# Side-chain preferences of an antibody Fv against a DUF402 protein

The target was a DUF402 domain-containing protein from Actinomycetes, or possibly one domain of it.

Target sequence: MRCYWDEDDIWFHFEVNAEGWVTRQIELQGPELTPIAAASLDEDDHRFGMTAELPVQEWEGHDPEQLTAEEFEQLWDMARRQIAARPA

Its site combined aromatic strand residues, including Trp5, Phe12 and Phe14, with an acid-rich loop region spanning Leu41 to Pro55.

Starting antibody Fv: VH: EVQLVQSGAEVKKPGSSVKVSCKASGYNFTDYSIHWVRQAPGQGLEWIGEIRPVFDKTNYNQKFKDRATLTVDKSTSTAYMELSSLRSEDTAVYYCARFKGDFAVSAGFDIWGQGTLVTVSS VL: DIQMTQSPSSVSASVGDRVTITCKASQGIYRYLAWYQQKPGKSPKLLIYAASKLASGVPSRFSDSGSGTDFTLTISSLQPEDFATYFCQQVWSRGLTFGGGTKVEIK

Structure prediction before any mutation:
Amino acid sequence: MRCYWDEDDIWFHFEVNAEGWVTRQIELQGPELTPIAAASLDEDDHRFGMTAELPVQEWEGHDPEQLTAEEFEQLWDMARRQIAARPA
Amino acid sequence: EVQLVQSGAEVKKPGSSVKVSCKASGYNFTDYSIHWVRQAPGQGLEWIGEIRPVFDKTNYNQKFKDRATLTVDKSTSTAYMELSSLRSEDTAVYYCARFKGDFAVSAGFDIWGQGTLVTVSS
Amino acid sequence: DIQMTQSPSSVSASVGDRVTITCKASQGIYRYLAWYQQKPGKSPKLLIYAASKLASGVPSRFSDSGSGTDFTLTISSLQPEDFATYFCQQVWSRGLTFGGGTKVEIK
Repeated sequence: MRCYWDEDDIWFHFEVNAEGWVTRQIELQGPELTPIAAASLDEDDHRFGMTAELPVQEWEGHDPEQLTAEEFEQLWDMARRQIAARPA
Repeated sequence: EVQLVQSGAEVKKPGSSVKVSCKASGYNFTDYSIHWVRQAPGQGLEWIGEIRPVFDKTNYNQKFKDRATLTVDKSTSTAYMELSSLRSEDTAVYYCARFKGDFAVSAGFDIWGQGTLVTVSS
Repeated sequence: DIQMTQSPSSVSASVGDRVTITCKASQGIYRYLAWYQQKPGKSPKLLIYAASKLASGVPSRFSDSGSGTDFTLTISSLQPEDFATYFCQQVWSRGLTFGGGTKVEIK
């Protein structure tokens, strides 16, 4: 699923398990949809950000759109590659 | 009312261990991670680690990874921090805090325990 | 670990003054930075969530600005209850590191 945050021009994309917990998260910023985060629940790597730690049932004031698994995986692969290629 | 209530002050000898409790009330305990932060006298805040009760998953500051153990008891809505091999520099106030981290940018420690003074002296 | 550097370490100010505190991250954290207030003998209190959302009950004289690596907390007109130590915290990556703190004292 995905949400738009217009204050910072960020599209948030989520993989959510059956219990409502975010397992992977992609953040794309600006008109060029530049990846700024591609985080997973089990990873501790400063380059990729963090997943949301509040389950989706506790979220306030959001209207998420659905994504297919294929759509999410394509964005995930692109975001991971672009973020990993950036200078440290 | 949302609260985190910690166990009382402790005086310990070097080389021993301490276990601090943090009882949560007024919210869905398993929906939020609990973080532990310490503050030595006159010093700033130092993050020790977190536990996510739903997954029983921990993440530690590398400095504490070999000495700190974070656990939860879901049935009593209580988190615990144990620190072993205590030294005098471990003398500090130890806080538990709830992390409110939804997907967006509205993230922070919104509820803190009252703190537990741990004094390590010979 | 992402290091957070606060300045100044202390500031002396009078009631009514505008106070500005800065925080610098060792790498870009976008707008994933929170601010806390701590009074002597008390637990820290969340002042501003990441991305400039004021916590419940926090007066509008508190604001923050910045993104990337450079951030400021501003108190537009200092009140007697605002004499405290202020901490920034990065909430971008695990480690959730704090700045060293800034003590705001009565001049």

Residues are numbered sequentially along each chain, not by an antibody convention. All structures and outcomes came from computational prediction, and none was measured.

## 1. Heavy-chain Arg52Tyr and Phe99Arg

Heavy-chain Arg52 and Phe99 both lay against target Glu53. With both replaced, predicted affinity was far lower than for the starting design, which remained the reference. No reliable complex emerged, and neither mutation could be blamed alone.

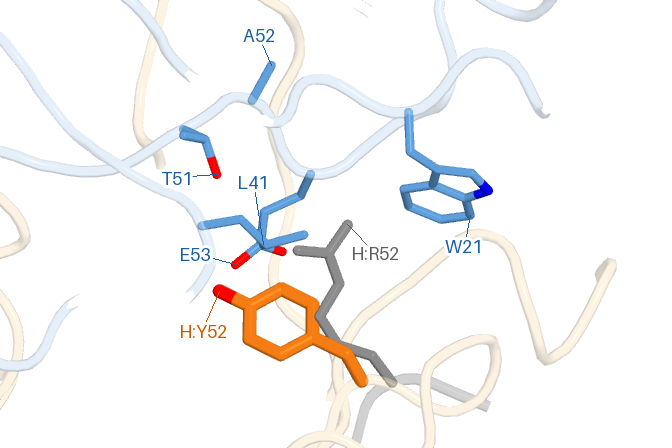
Heavy-chain Arg52Tyr near target Trp21 and Glu53, with the old side chain gray, the new orange and target residues blue. Throughout, dashed lines are the polar contacts of just the one model drawn; the discussion ignores those that don't recur across predictions.

## 2. Heavy-chain Glu50Phe

Heavy-chain Glu50, in CDR-H2, sat near the like charge of target Glu53. The variant scored far below the reference and could not be placed with confidence. Any relief of repulsion was perhaps outweighed by the difficulty of accommodating a bulky ring.

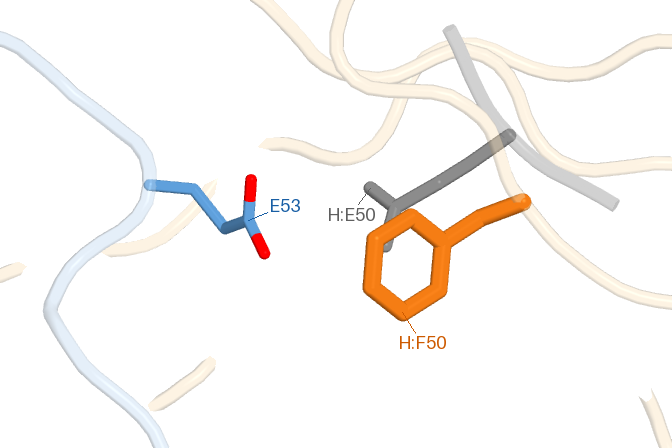
Heavy-chain Glu50Phe beside target Glu53.

## 3. Heavy-chain Phe55Trp and Asp102Leu

Heavy-chain Phe55 rested on target Trp21 and Leu41, while heavy-chain Asp102 grazed target Ala52, Leu54, Trp59 and His62. Predicted affinity was essentially unchanged, and the reference stood. The tryptophan kept the same partners and the leucine reached target Trp5, but a lost backbone hydrogen bond to target Glu53 may have offset the gains.

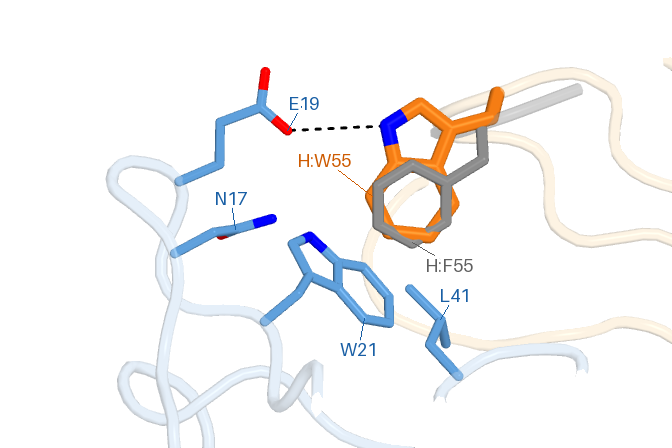
Heavy-chain Phe55Trp with target Trp21 and Leu41.

## 4. Heavy-chain Phe55Asn and light-chain Arg31Lys

Heavy-chain Phe55 covered target Trp21 and Leu41, and light-chain Arg31 formed a salt bridge with target Asp8. The pair was predicted to diminish binding. The resulting geometry was uncertain; because lysine preserves the charge, loss of the ring was a plausible but unproven cause.

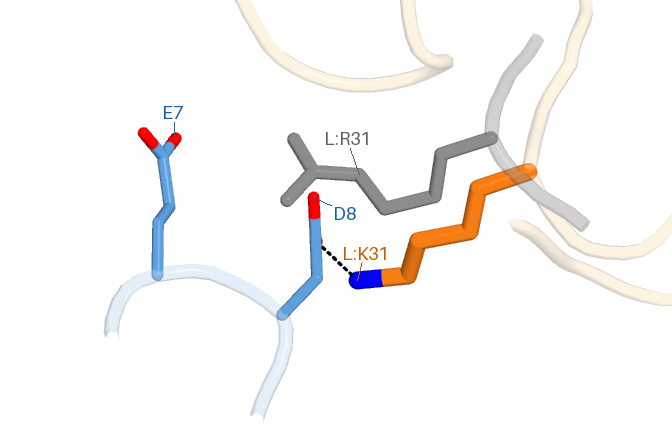
Light-chain Arg31Lys near target Glu7 and Asp8.

## 5. Heavy-chain Asn28Trp and light-chain Tyr32Glu

Heavy-chain Asn28 only brushed target Glu58, whereas light-chain Tyr32 hydrogen-bonded to target Glu27. The variant was predicted to bind far more weakly. It gave no dependable structure, although placing a carboxylate near target Glu27 could have caused repulsion.

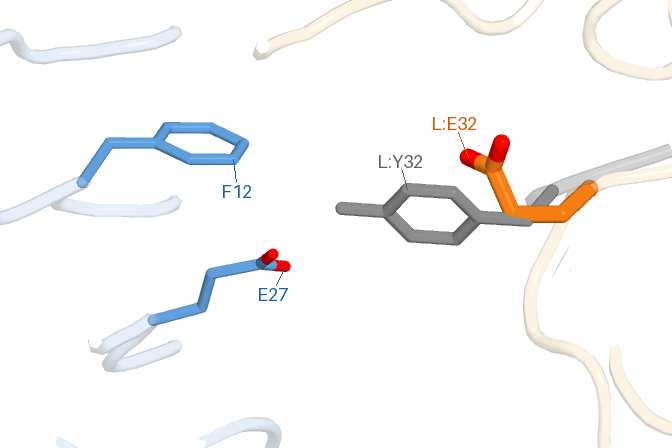
Light-chain Tyr32Glu with target Phe12 and Glu27.

## 6. Heavy-chain Tyr32Lys and Phe103Val

Heavy-chain Tyr32 touched target Leu54, and Phe103 of CDR-H3 nestled among target Cys3, Phe12, Phe14, Trp59 and His62. Predicted affinity was much lower, and the binding mode was unresolved. Valine probably could not fill this aromatic pocket, though the lysine may also have contributed.

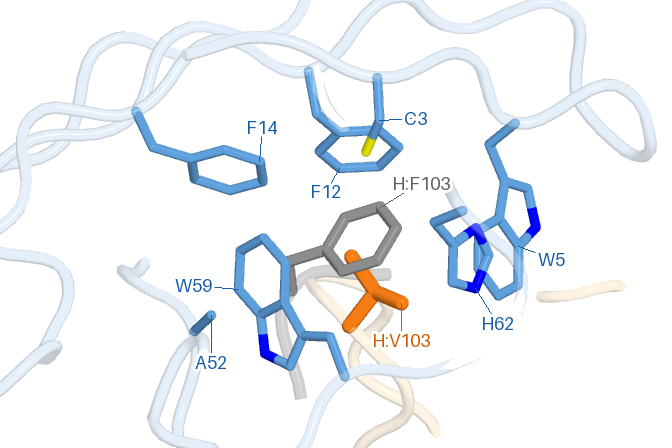
Heavy-chain Phe103Val among target Phe12, Phe14, Trp59 and His62.

## 7. Heavy-chain Asp31Asn and Gly101Tyr

Heavy-chain Asp31 contacted target Pro55 and the similarly charged Glu58; heavy-chain Gly101 made backbone hydrogen bonds with target Glu53 and Leu54. The variant scored above the reference and replaced it. The asparagine retained target Pro55, while the tyrosine lay along target Thr51, Ala52 and Glu53, hydrogen-bonding to the threonine's backbone. Reduced repulsion, added packing or both could explain the gain.

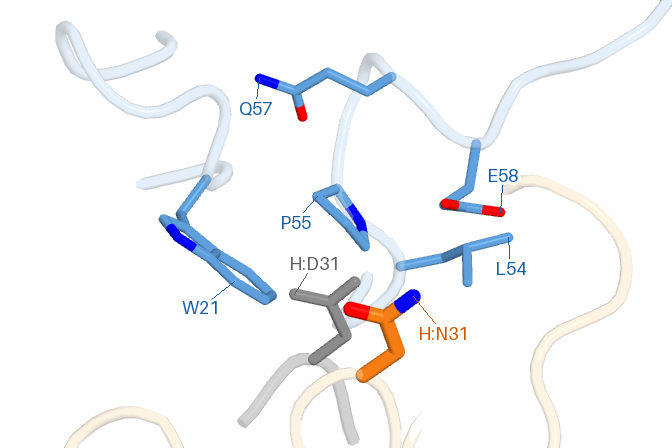
Heavy-chain Asp31Asn near target Pro55 and Glu58.

## 8. Light-chain Trp92Phe

Light-chain Trp92, in CDR-L3, lay against target Ala37, Phe48 and Gly49 and hydrogen-bonded to the His46 backbone. The variant scored about level with the reference and was not retained. Phenylalanine lost that bond but contacted target Arg47, Phe48 and Gly49, suggesting that a smaller ring sufficed.

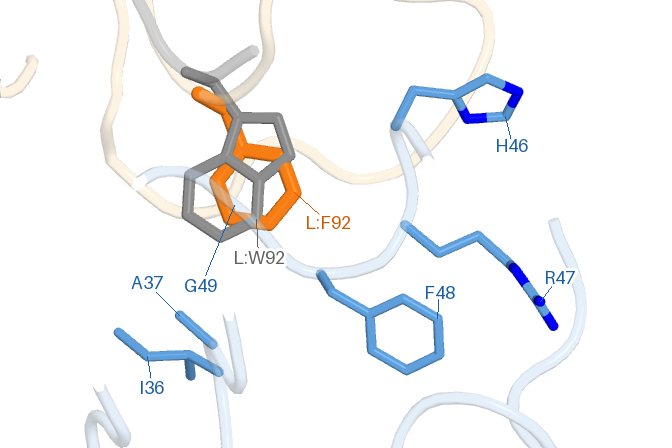
Light-chain Trp92Phe beside target His46 to Gly49.

## 9. Heavy-chain Val105Pro

Heavy-chain Val105 touched target Trp5 and Phe12 in the reference. Proline was predicted to boost binding and was carried forward. Its partners were the same, so contacts did not explain the gain; it may have stiffened CDR-H3 in a suitable shape.

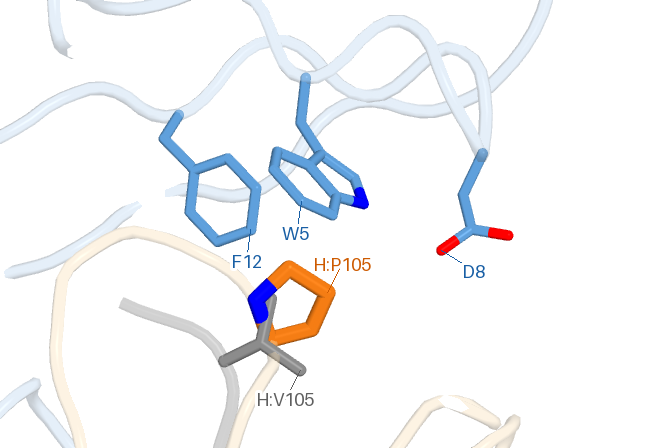
Heavy-chain Val105Pro with target Trp5 and Phe12.

## 10. Heavy-chain Val54Ala

Heavy-chain Val54 leaned on target Trp21. Shortening it left predicted affinity about the same, and valine was kept. Alanine still reached the indole, so the extra methyl groups apparently added little.

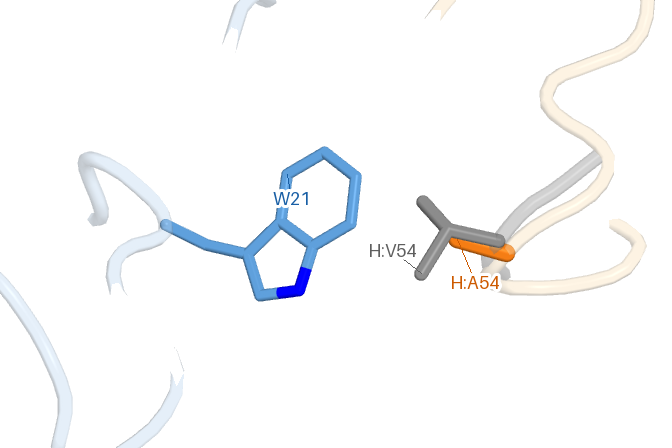
Heavy-chain Val54Ala beside target Trp21.

## 11. Heavy-chain Tyr101Arg

In the current reference, heavy-chain Tyr101 covered target Met50 to Ala52 and hydrogen-bonded to target Gln25 and the Met50 backbone. Arginine scored similarly and was not adopted. It lost target Gln25 and Thr51 but kept the other contacts, including backbone pairing with target Glu53 and Leu54. A long side chain able to donate a hydrogen bond seemed sufficient.

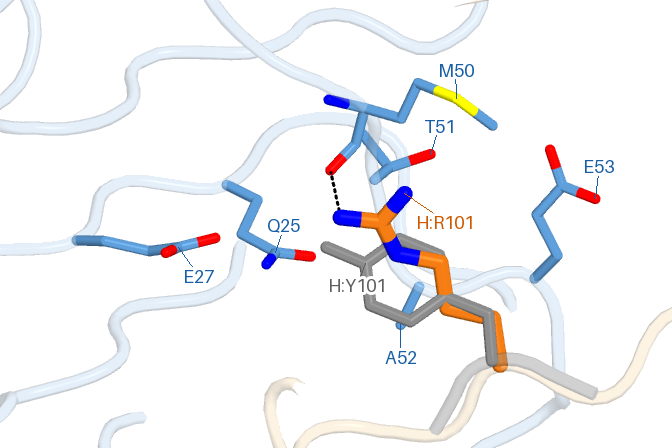
Heavy-chain Tyr101Arg near target Gln25, Met50 and Ala52.

## 12. Heavy-chain Val54Leu and Phe99Arg

Heavy-chain Val54 met target Trp21, and heavy-chain Phe99 met target Met50 and Glu53. This variant scored far below the reference, with no trustworthy arrangement of the complex. Phe99Arg had now accompanied two large losses, which suggested, without isolating it, that a complementary charge could not replace the ring.

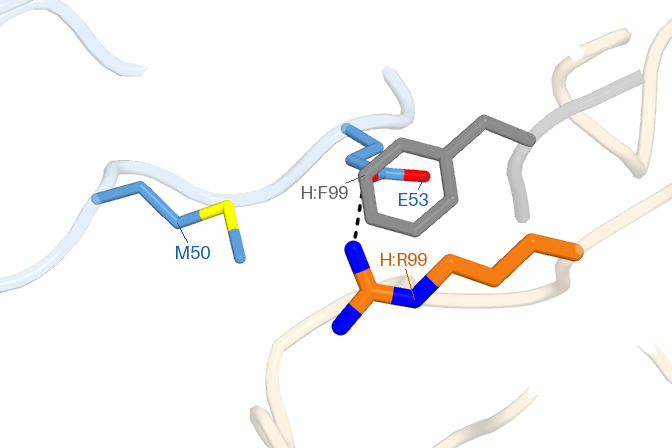
Heavy-chain Phe99Arg with target Met50 and Glu53.

## 13. Heavy-chain Pro105Gly and light-chain Trp92Tyr

Heavy-chain Pro105 rested on target Trp5 and Phe12, and light-chain Trp92 on target Ala37, Phe48 and Gly49. The variant was predicted to bind more weakly. The tyrosine made new hydrogen bonds to the target backbone, but the glycine held no lasting contact. Lost packing and a looser CDR-H3 may have outweighed those bonds.

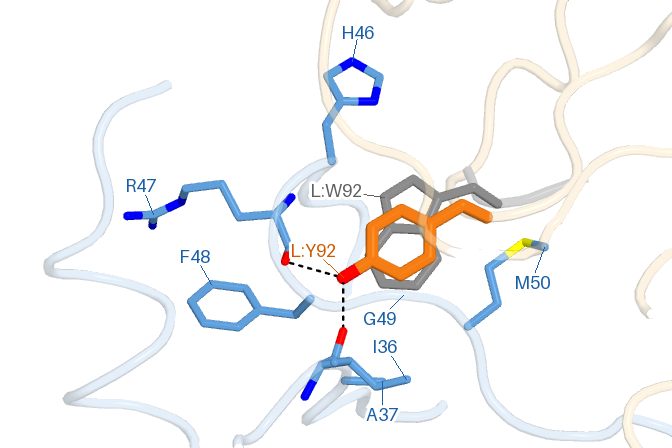
Light-chain Trp92Tyr near target Ile36, Arg47 and Met50.

## 14. Heavy-chain Lys100Phe and Ala104Pro

Heavy-chain Lys100 had no persistent target partner, while heavy-chain Ala104 touched target Trp5. Predicted affinity was higher, and the variant became the reference. The phenylalanine reached target Leu54, the proline stayed on target Trp5, and heavy-chain Phe103 also met that tryptophan. Added nonpolar contact and loop rigidity were both plausible contributors.

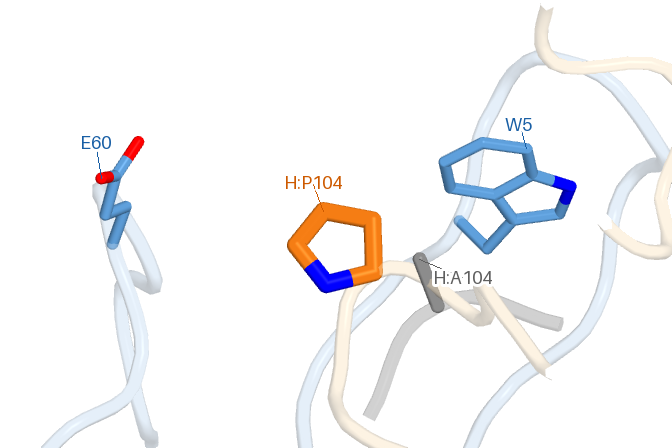
Heavy-chain Ala104Pro with target Trp5 and Glu60.

## 15. Heavy-chain Tyr101Leu and light-chain Trp92Tyr

Heavy-chain Tyr101 hydrogen-bonded to target Gln25 and Met50, and light-chain Trp92 to target His46. Together the mutations were predicted to diminish binding sharply. The new tyrosine again bonded to the target backbone, but the leucine lost the bonds to target Gln25, Met50 and Leu54, and heavy-chain Phe100 left target Leu54. These losses implicated the leucine, although Trp92Tyr was never tested alone.

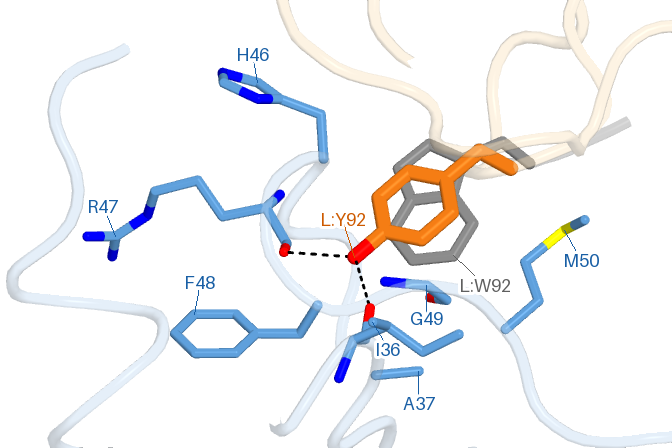
Light-chain Trp92Tyr beside target Ile36, Arg47 and Gly49.

## 16. Heavy-chain Arg52Phe

Heavy-chain Arg52 lay against target Glu53 and hydrogen-bonded to its backbone. The variant scored below the reference. Phenylalanine contacted target Trp21, Leu41 and Glu53, but this wider packing apparently did not compensate for the lost hydrogen bond and positive charge.

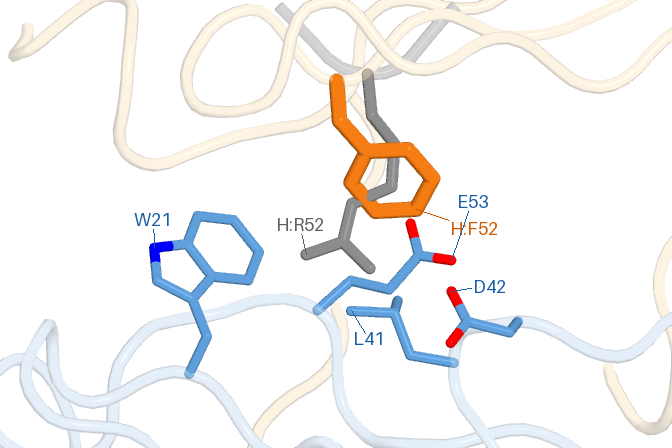
Heavy-chain Arg52Phe among target Trp21, Leu41 and Glu53.

## The final design and the preferences of the site

Variant 14 was the best overall, with predicted affinity far higher than at the start. It carried heavy-chain Asp31Asn, Lys100Phe, Gly101Tyr, Ala104Pro and Val105Pro, with an unchanged light chain.

Final sequence: VH: EVQLVQSGAEVKKPGSSVKVSCKASGYNFTNYSIHWVRQAPGQGLEWIGEIRPVFDKTNYNQKFKDRATLTVDKSTSTAYMELSSLRSEDTAVYYCARFFYDFPPSAGFDIWGQGTLVTVSS VL: DIQMTQSPSSVSASVGDRVTITCKASQGIYRYLAWYQQKPGKSPKLLIYAASKLASGVPSRFSDSGSGTDFTLTISSLQPEDFATYFCQQVWSRGLTFGGGTKVEIK

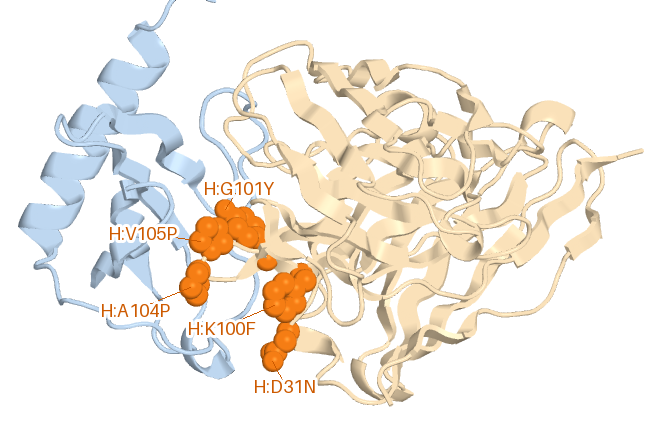
The final complex, with the target pale blue, the binder pale orange and mutated side chains as orange spheres.

The predictions favored an aromatic, probably rigid CDR-H3. Heavy-chain Phe103 occupied the target's aromatic pocket, heavy-chain Phe99 and Phe100 covered target Met50, Glu53 and Leu54, and heavy-chain position 101 suited a long hydrogen-bond donor, tyrosine or arginine. Prolines at heavy-chain 104 and 105 faced target Trp5, although only the latter's benefit was isolated.

Around this core, the favored designs had heavy-chain Arg52, a neutral residue at heavy-chain 31 and an aromatic one at 55, while 54 tolerated valine or alanine. They kept light-chain Arg31 and Tyr32 against target acids, with tryptophan or phenylalanine at light-chain 92.

The predictions argued directly against phenylalanine at heavy-chain 50 or 52. Less certainly, because the mutations were paired, they disfavored arginine at heavy-chain 99, leucine at 101, smaller side chains at 55, 103 or 105, glutamate at light-chain 32 and tyrosine at light-chain 92.